# Designing a minibinder for a SLAP domain-containing protein

The target is a SLAP domain-containing protein from *Bacillus taeanensis*, possibly a single domain of it.

Target sequence: MMKQELVYEPTWKRVLSEQDHDLIEKIFERTPPPTEGEIQFIPIRAAYNHRGDLIATALIQNSKNSSFSVYELTLIYKENGTELAKHVFTIPRLHIPPHTTMPWSFLFPKEAQDKKASLIEWELVWEPAMKG

Starting minibinder sequence: QKKKKKKIKITLSNGKTFEVDLEDFDNFDEVYDYLADEVREIFKDYSDEEIEDLIEQVEQALLILQLFRYYDFFNQ

Predicted structure:
């Protein structure tokens, strides 16, 4: 059984303070057991910026035996089962090795949002492109 | 009363470092717009793909700083 490893993308590594590292490590250590073969998103924090974009920061948990790349990935921001935002992401610099967890901040433009979020108890889910 | 750093430093993968005084801006969106313009000008001879990669690094760095360290800086 493969253990999850916490890894930072280089930009994250360069900018994080020691206190930021400690916070993220605590969240990682409390992450639920991985579901083998799945991609899961563990919430860290969500906020609005000045322009009204929704920023959702999460740990991306790759429990596959292969790398996960963010290419035309549809993410849905939900609260209490309700979709509040949906956006397609392509992030060439982000490659998540097998059994690796990496943090990332996702920006949902205002036009990709359906309703104002409470920012409390939210989740990110990804939508496979082949779903009918 | 919290003491907040007003200057931030962002270092890109190619070694370029930007120093920005947050007091010169009204919000993080303006900081992003400024730095993205600087990247496009300074590295105008790079390919479009390379420039977009550097701008993505700026975006992520600012999102991290905004959410983890300076979330209240522009909140008035």
């Amino acid at each position: 059984m493969m253990k999850q490893e916490l890894v930072y993308e280089p930009t994250w590594k360069r900018v994080l303070s020691e206190q930021d590292h400690d916070l993220i490590e605590k969240i990682f250590e409390r992450t639920p057991p991985p579901t083998e073969g799945e991609i899961q998103f563990i919430p860290i924090r969500a906020a609005y910026n000045h322009r009204g974009d929704l920023i959702a920061t999460a740990l991306i948990q790759n429990s596959k035996n292969s790398s996960f790349s963010v290419y035309e990935l549809t993410l849905i921001y939900k609260e209490n089962g309700t979709e509040l935002a949906k956006h397609v992401f392509t992030i060439p610099r982000l490659h998540i090795p097998p059994h690796t967890t990496m943090p990332w901040s996702f920006l949902f433009p205002k036009e990709a949002q359906d309703k104002k979020a409470s920012l409390i108890e939210w989740e990110l889910v990804w939508e496979p492109a082949m779903k009918g | 009363q919290k003491k907040k750093k007003k200057k931030i430093k962002i270092t890109l993968s190619n070694g370029k470092t930007f120093e920005v005084d947050l007091e010169d801006f009204d919000n993080f969106d303006e900081v992003y717009d400024y730095l993205a313009d600087e990247v496009r000008e300074i590295f105008k001879d790079y390919s479009d793909e390379e420039i977009e990669d550097l701008i993505e690094q700026v975006e992520q760095a600012l999102l991290i700083l905004q959410l983890f360290r300076y979330y209240d800086f522009f909140n008035q």

All structures and outcomes here are computed predictions, and none has been tested by experiment.

## The target's N49–R51 patch and the binder's two helices

In the binder's first helix, D29 hydrogen bonds to target N49 and the backbone of H50 and R51, and forms a salt bridge with R51. Would D29→L likely compromise the binder's hold on the target?

Unlikely; the predicted hold stays about the same. Leucine gives up the polar bonds but lies against all three residues. It also removes a negative charge near target D53, which may offset the loss. Only a candidate predicted to do better is carried forward, so the starting sequence remains the best design so far.

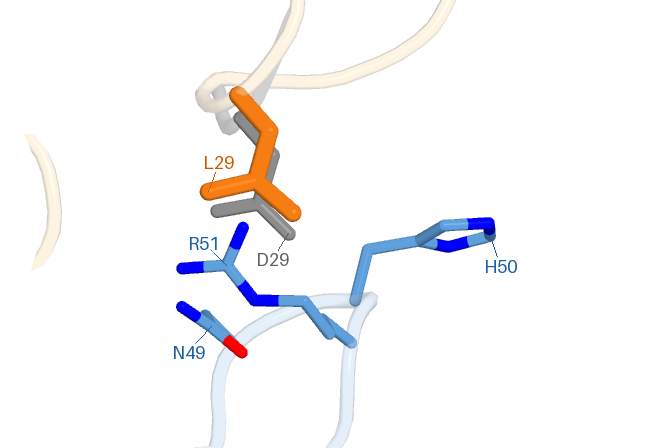
D29→L beside target N49, H50 and R51, with the old side chain in gray, the new one in orange and target residues in blue. Throughout, dashed lines are the polar contacts of just the one model drawn; the text follows the consensus of the predictions, so the two can differ.

Binder E59, in the second helix, only grazes target L107. Can you tell me whether E59→Y improves or worsens binding?

It is predicted to worsen it. Tyrosine settles against L107, but the neighboring binder Q60 loses its hydrogen bond to target W12 and its packing against S105. The bulky ring probably disturbs more than it adds.

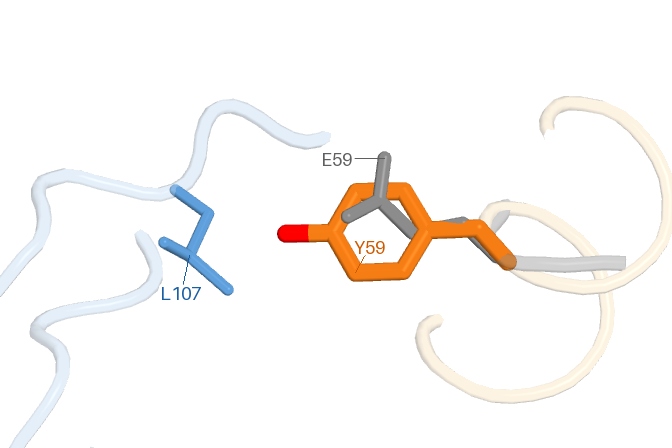
E59→Y beside target L107.

Binder Q57, also in the second helix, hydrogen bonds to target R14 and leans on R93. Does Q57→H reduce the binder's affinity?

Yes, predicted affinity falls sharply. Histidine stays against R93 and hydrogen bonds to it, but the link to R14 is gone. A rigid ring may be unable to engage the two arginines as the flexible glutamine does.

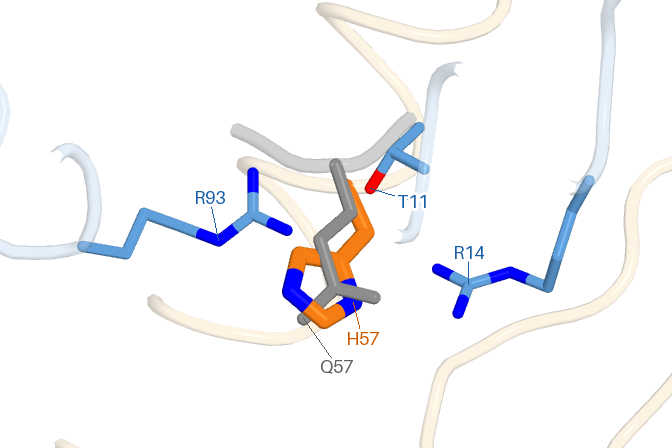
Q57→H with target T11, R14 and R93.

Consider D33→E, in the first helix, where the binder's aspartate forms a salt bridge with target R51. Does it raise, lower or preserve binding?

It lowers predicted binding. Glutamate keeps the charge but makes no lasting contact with the target, while binder Y71 picks up one with target R45. The extra methylene probably moves the carboxylate out of position for R51.

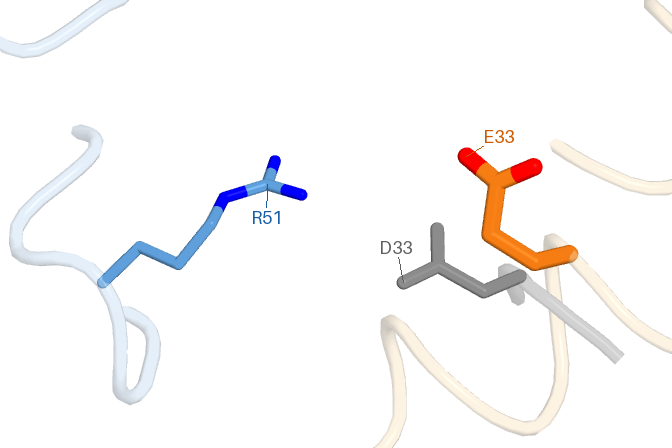
D33→E beside target R51.

True or false: D29→W, replacing the binder aspartate that bonds to target N49, H50 and R51, would outperform the best design so far?

False, it is predicted to underperform. Tryptophan touches only R51, although binder N75 gains a hydrogen bond to target H50. Leucine also lacks the polar bonds yet keeps touching all three residues, so the likelier problem is that the large ring fits this patch poorly.

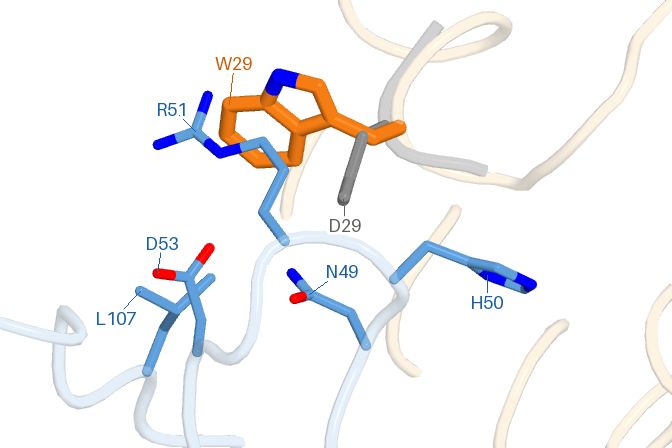
D29→W with target N49, H50, R51, D53 and L107.

## Around target R14 and R93

Would Q57→S, shortening the binder side chain that spans target R14 and R93, likely compromise the hold?

Yes, the modelled hold weakens greatly. Serine merely brushes target T11 and engages neither arginine. It can form hydrogen bonds, but it seems too short to make them here.

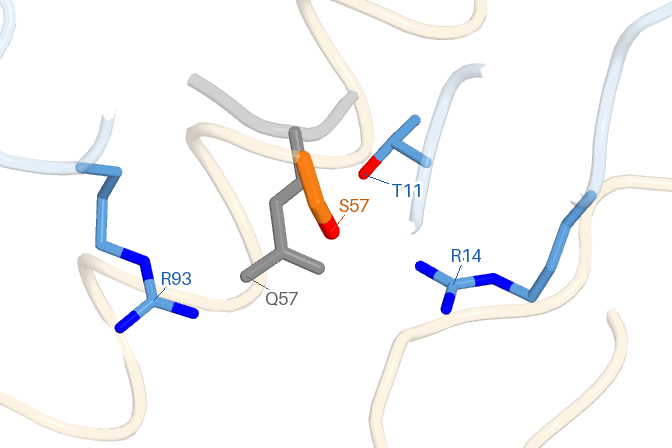
Q57→S with target T11, R14 and R93.

Can you tell me whether Q57→W, putting a large aromatic residue in place of the binder's link to target R14 and R93, improves or worsens binding?

Predicted binding is far worse. The binder can no longer be placed reliably on the target, so there are no contacts to interpret. Tryptophan can stack against arginine, but this spot may lack room for it.

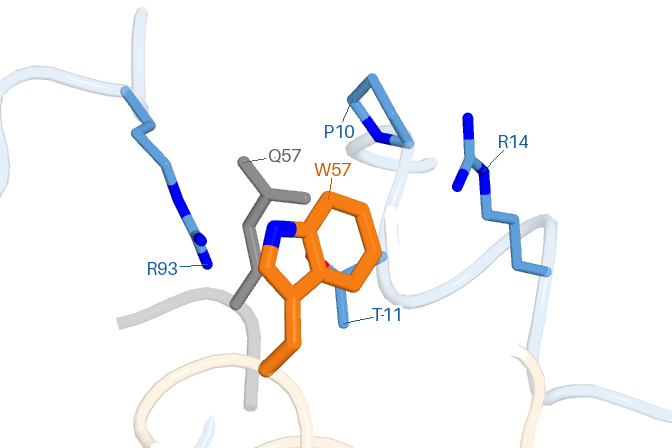
Q57→W with target P10, T11, R14 and R93.

Binder Q57 contacts target R14 and R93, while L65, further along the same helix, rests on target V15. Does Q57→D/L65→I reduce affinity?

Yes, predicted affinity drops steeply. Aspartate forms salt bridges with both arginines and a hydrogen bond to target T11, and isoleucine still meets V15, though binder D29 loses its hydrogen bond to target N49. The two substitutions cannot be judged separately. Still, every replacement of Q57 fares badly, suggesting that glutamine's reach and neutral amide suit this site better than an opposite charge does.

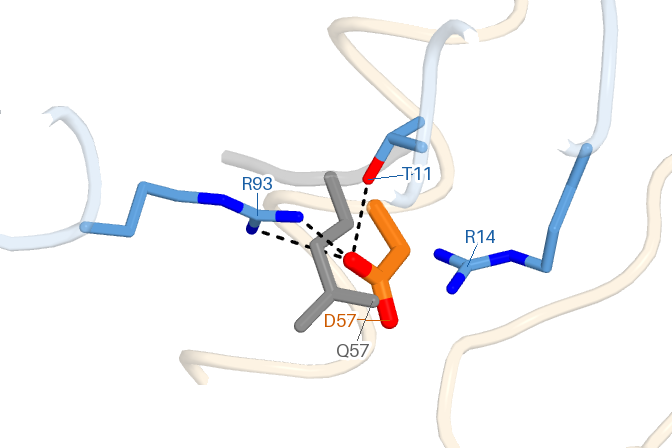
Q57→D with target T11, R14 and R93.

Consider L12→R, in the binder's first strand, where leucine makes only glancing contact with target R14. Does it raise, lower or preserve binding?

The prediction is that it lowers it. Arginine's contact with R14 is just as faint, so the contacts do not explain the result. One possibility is that leucine supports the strand on which the adjacent binder T11 meets R14.

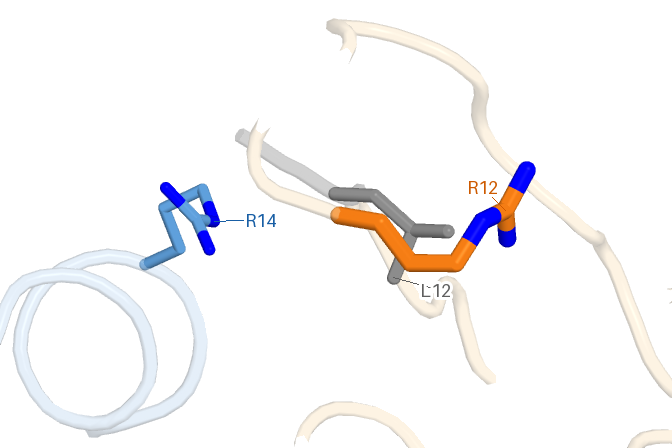
L12→R beside target R14.

Binder Q60, in the second helix, hydrogen bonds to target W12 and the backbone of S105, and nestles against W104 and S105. True or false: Q60→K would outperform the best design so far?

False, it is expected to bind less well. Lysine turns toward target T11 and forms a salt bridge with E9. Binder I64 and F68 gain contacts, while D29 and Q57 lose some. An amide can both donate and accept hydrogen bonds, whereas lysine only donates, and it appears to abandon a well-fitted site and shift the interface.

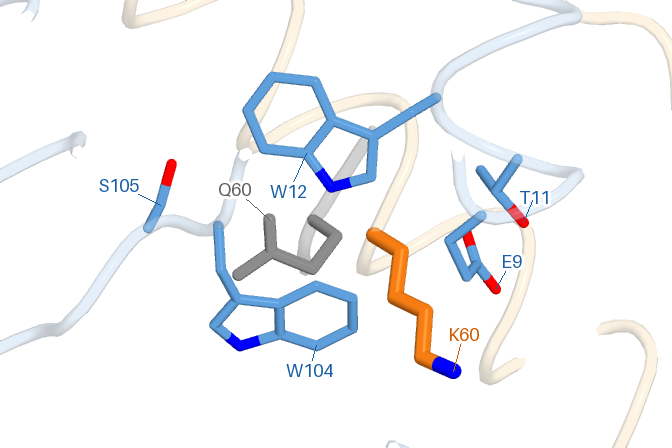
Q60→K with target E9, T11, W12, W104 and S105.

Binder S13 sits in a loop that skims target R14, and D29 bonds to target N49, H50 and R51. Would S13→E/D29→Q likely compromise the hold?

Yes, the computed hold weakens. Glutamate gains a salt bridge with target R93. Glutamine touches H50 and hydrogen bonds to R51, but loses N49 and the salt bridge, and binder R69 loses its bond to the backbone of target V15. These losses may outweigh the gain, though neither substitution can be blamed individually.

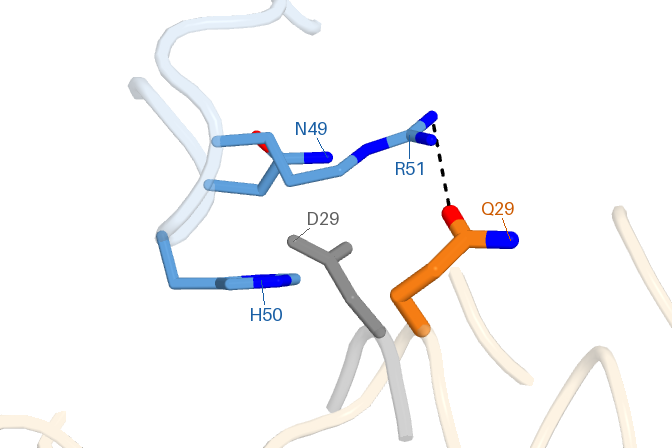
D29→Q with target N49, H50 and R51.

Can you tell me whether L12→W, enlarging the binder strand residue that lightly touches target R14, improves or worsens binding?

It greatly worsens predicted binding. Tryptophan hardly meets R14 either. Elsewhere, binder R69 loses its bond to the backbone of target V15, and binder Y71 gains contact with target R45. With both larger replacements faring poorly, L12 may matter mainly for the binder's own packing.

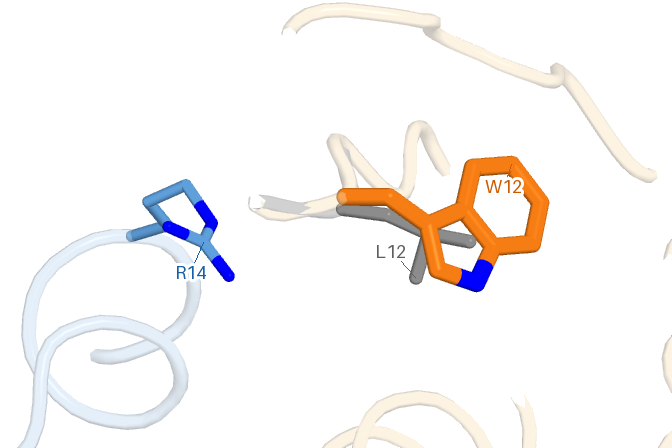
L12→W beside target R14.

## Along the second helix and the neighboring loop

Binder R69 hydrogen bonds to the backbone of target V15 and forms a salt bridge with D20. Does R69→Q reduce affinity?

No, it raises predicted affinity, and this candidate becomes the best design so far. Glutamine keeps the bond to V15 and hydrogen bonds to D20, while binder F68 loses contact with target I24. The charge seems dispensable, and a shorter side chain may reach the same partners at a smaller cost in flexibility.

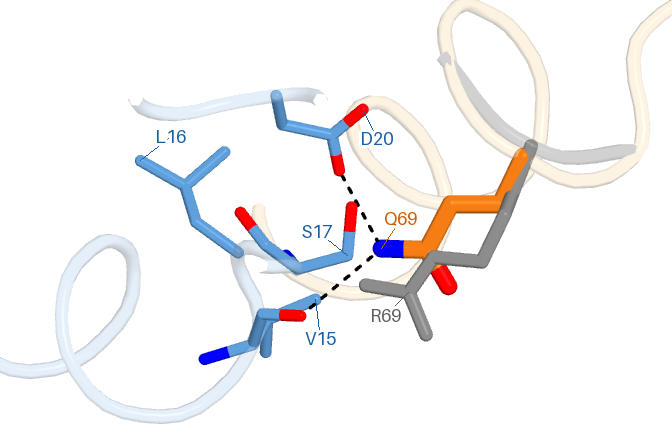
R69→Q with target V15, L16, S17 and D20.

Consider E52→A/I64→L, both in the binder's second helix, where E52 has no consistent target partner and I64 lies against target W12 and V15. Does the pair raise, lower or preserve binding?

It raises predicted binding, and both substitutions join Q69 in the best design so far. Alanine stays clear of the target, leucine adds target L16 to the existing contacts, and binder E56 now meets target W104. Leucine may fill this hydrophobic patch better, and both new residues favor helices, but the credit cannot be divided between them.

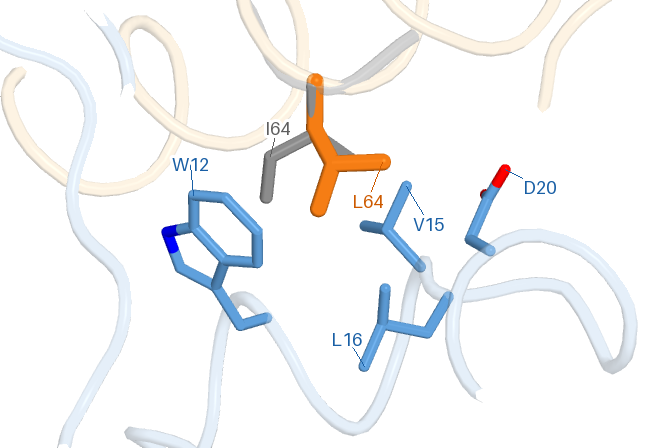
I64→L with target W12, V15, L16 and D20.

True or false: S13→P, at the binder loop position that skims target R14, would outperform the best design so far?

False, it is predicted to fall far behind. Proline makes only faint contacts with target P10, T11, R14 and R93, and binder Q57 switches its hydrogen bond from R14 to target T11. Proline's constrained backbone may reshape the loop and disrupt that pairing.

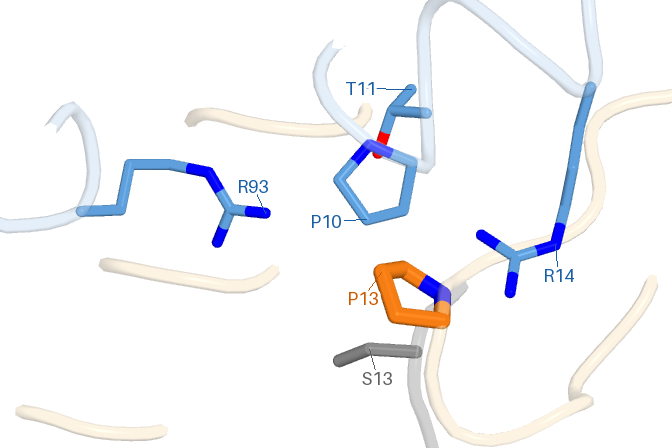
S13→P with target P10, T11, R14 and R93.

Binder L63 sits against target I55 and S105. Would L63→K likely compromise the hold?

Yes, severely, according to the prediction, which no longer settles on a trustworthy bound arrangement. Lysine probably brings a charge into a largely nonpolar spot, where it would have to shed water without finding an acidic partner.

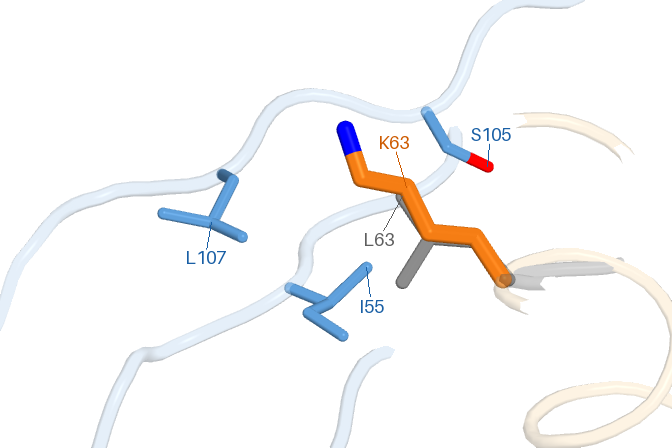
L63→K with target I55, S105 and L107.

Binder Q66 lies at the fringe of target Y48, N49 and I55. Can you tell me whether Q66→V improves or worsens binding?

It is predicted to worsen it by a wide margin. Valine makes no sustained contact with the target, and the adjacent binder L67 comes away from target A47 and I55. Valine branches close to the backbone and suits helices poorly, so it may distort this stretch.

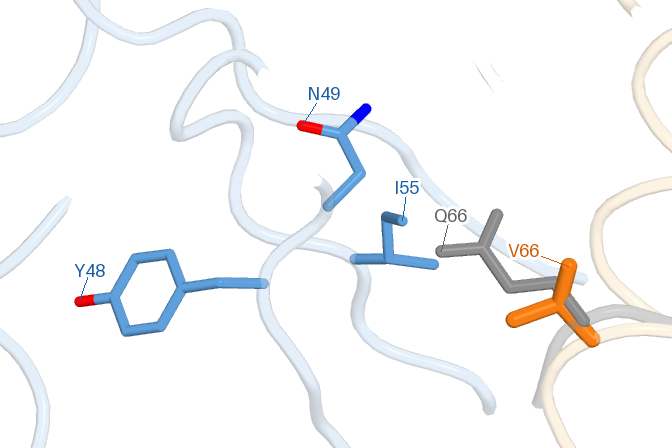
Q66→V with target Y48, N49 and I55.

Binder F68 is tucked among target D20, L23, I44, R45 and T57. Does F68→Y reduce affinity?

Yes, predicted affinity drops drastically, and the binder's position on the target becomes uncertain. Tyrosine adds only a hydroxyl group, which suggests that this pocket has no room or no suitably placed hydrogen-bond partner for it.

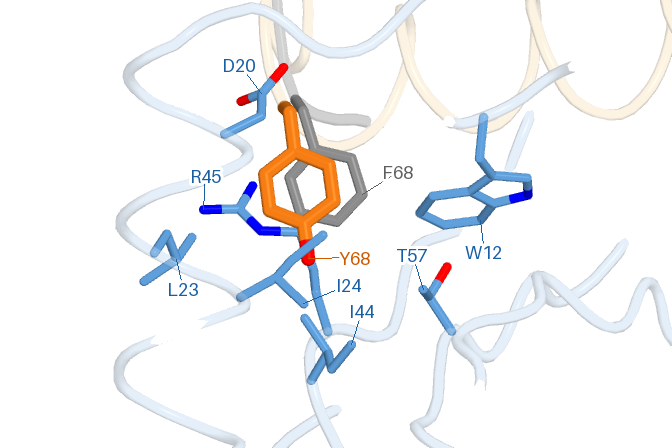
F68→Y with target W12, D20, L23, I24, I44, R45 and T57.

Consider E59→Q, at the binder position that just reaches target L107. Does it raise, lower or preserve binding?

It raises predicted binding, and the substitution is kept. Glutamine touches L107 as lightly as glutamate does, so the contacts offer no explanation. Removing a charge beside a nonpolar residue, without tyrosine's added bulk, may be what helps.

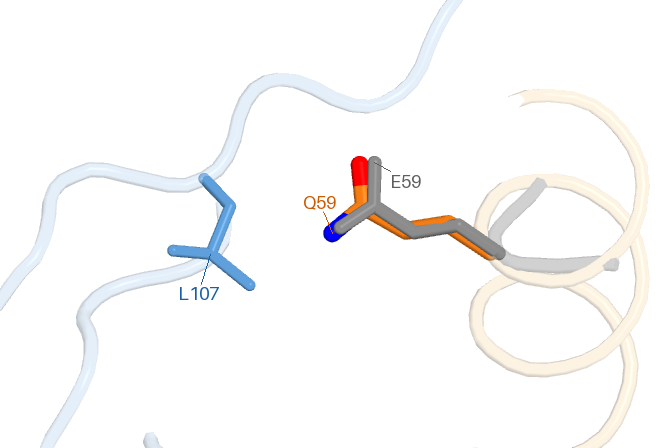
E59→Q beside target L107.

## The whole interface

The best design overall carries E52→A/E59→Q/I64→L/R69→Q. It is predicted to bind far better than the starting design, with a confidently modelled interface.

Final sequence: QKKKKKKIKITLSNGKTFEVDLEDFDNFDEVYDYLADEVREIFKDYSDEEIADLIEQVQQALLLLQLFQYYDFFNQ

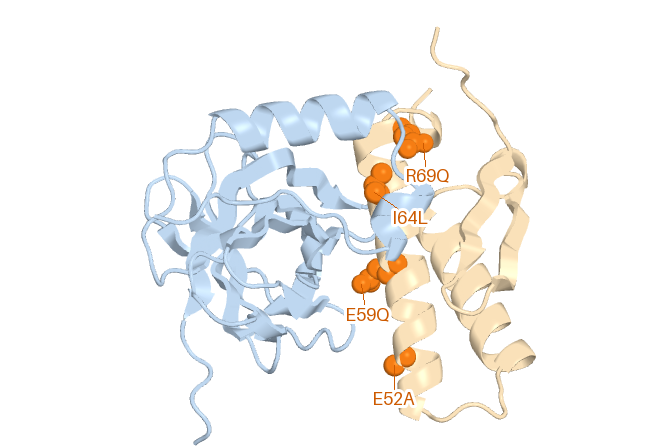
The final complex, with the target in pale blue, the binder in pale orange and the side chains that differ from the start as orange spheres.

What does this target want from a binder? The predictions favor a second helix with a closely fitted nonpolar face. Binder L63 meets target I55 and S105, L64 covers W12, V15 and L16, L65 meets V15, L67 meets A47 and I55, and F68 sits among D20, I44, R45 and T57. A charge at binder position 63 or a hydroxyl at 68 is strongly disfavored.

Around that face, the predictions favor neutral amides. Binder Q57 engages target R14 and R93, Q60 bonds to W12 and S105, and Q69 bonds to V15 and D20. Glutamine is also preferred at binder positions 59 and 66, despite their light contacts. At the rim, binder D29 and D33 pair with target R51, and binder D53 with R93. Position 29 tolerates leucine, while position 33 prefers aspartate to glutamate.

The modelled results argue against bulky aromatics at binder positions 12, 29, 57 and 59, arginine at 12, proline at 13 and valine at 66. They also caution against judging a candidate by its new salt bridges, since every candidate here that gains one at a substituted position is predicted to bind less well.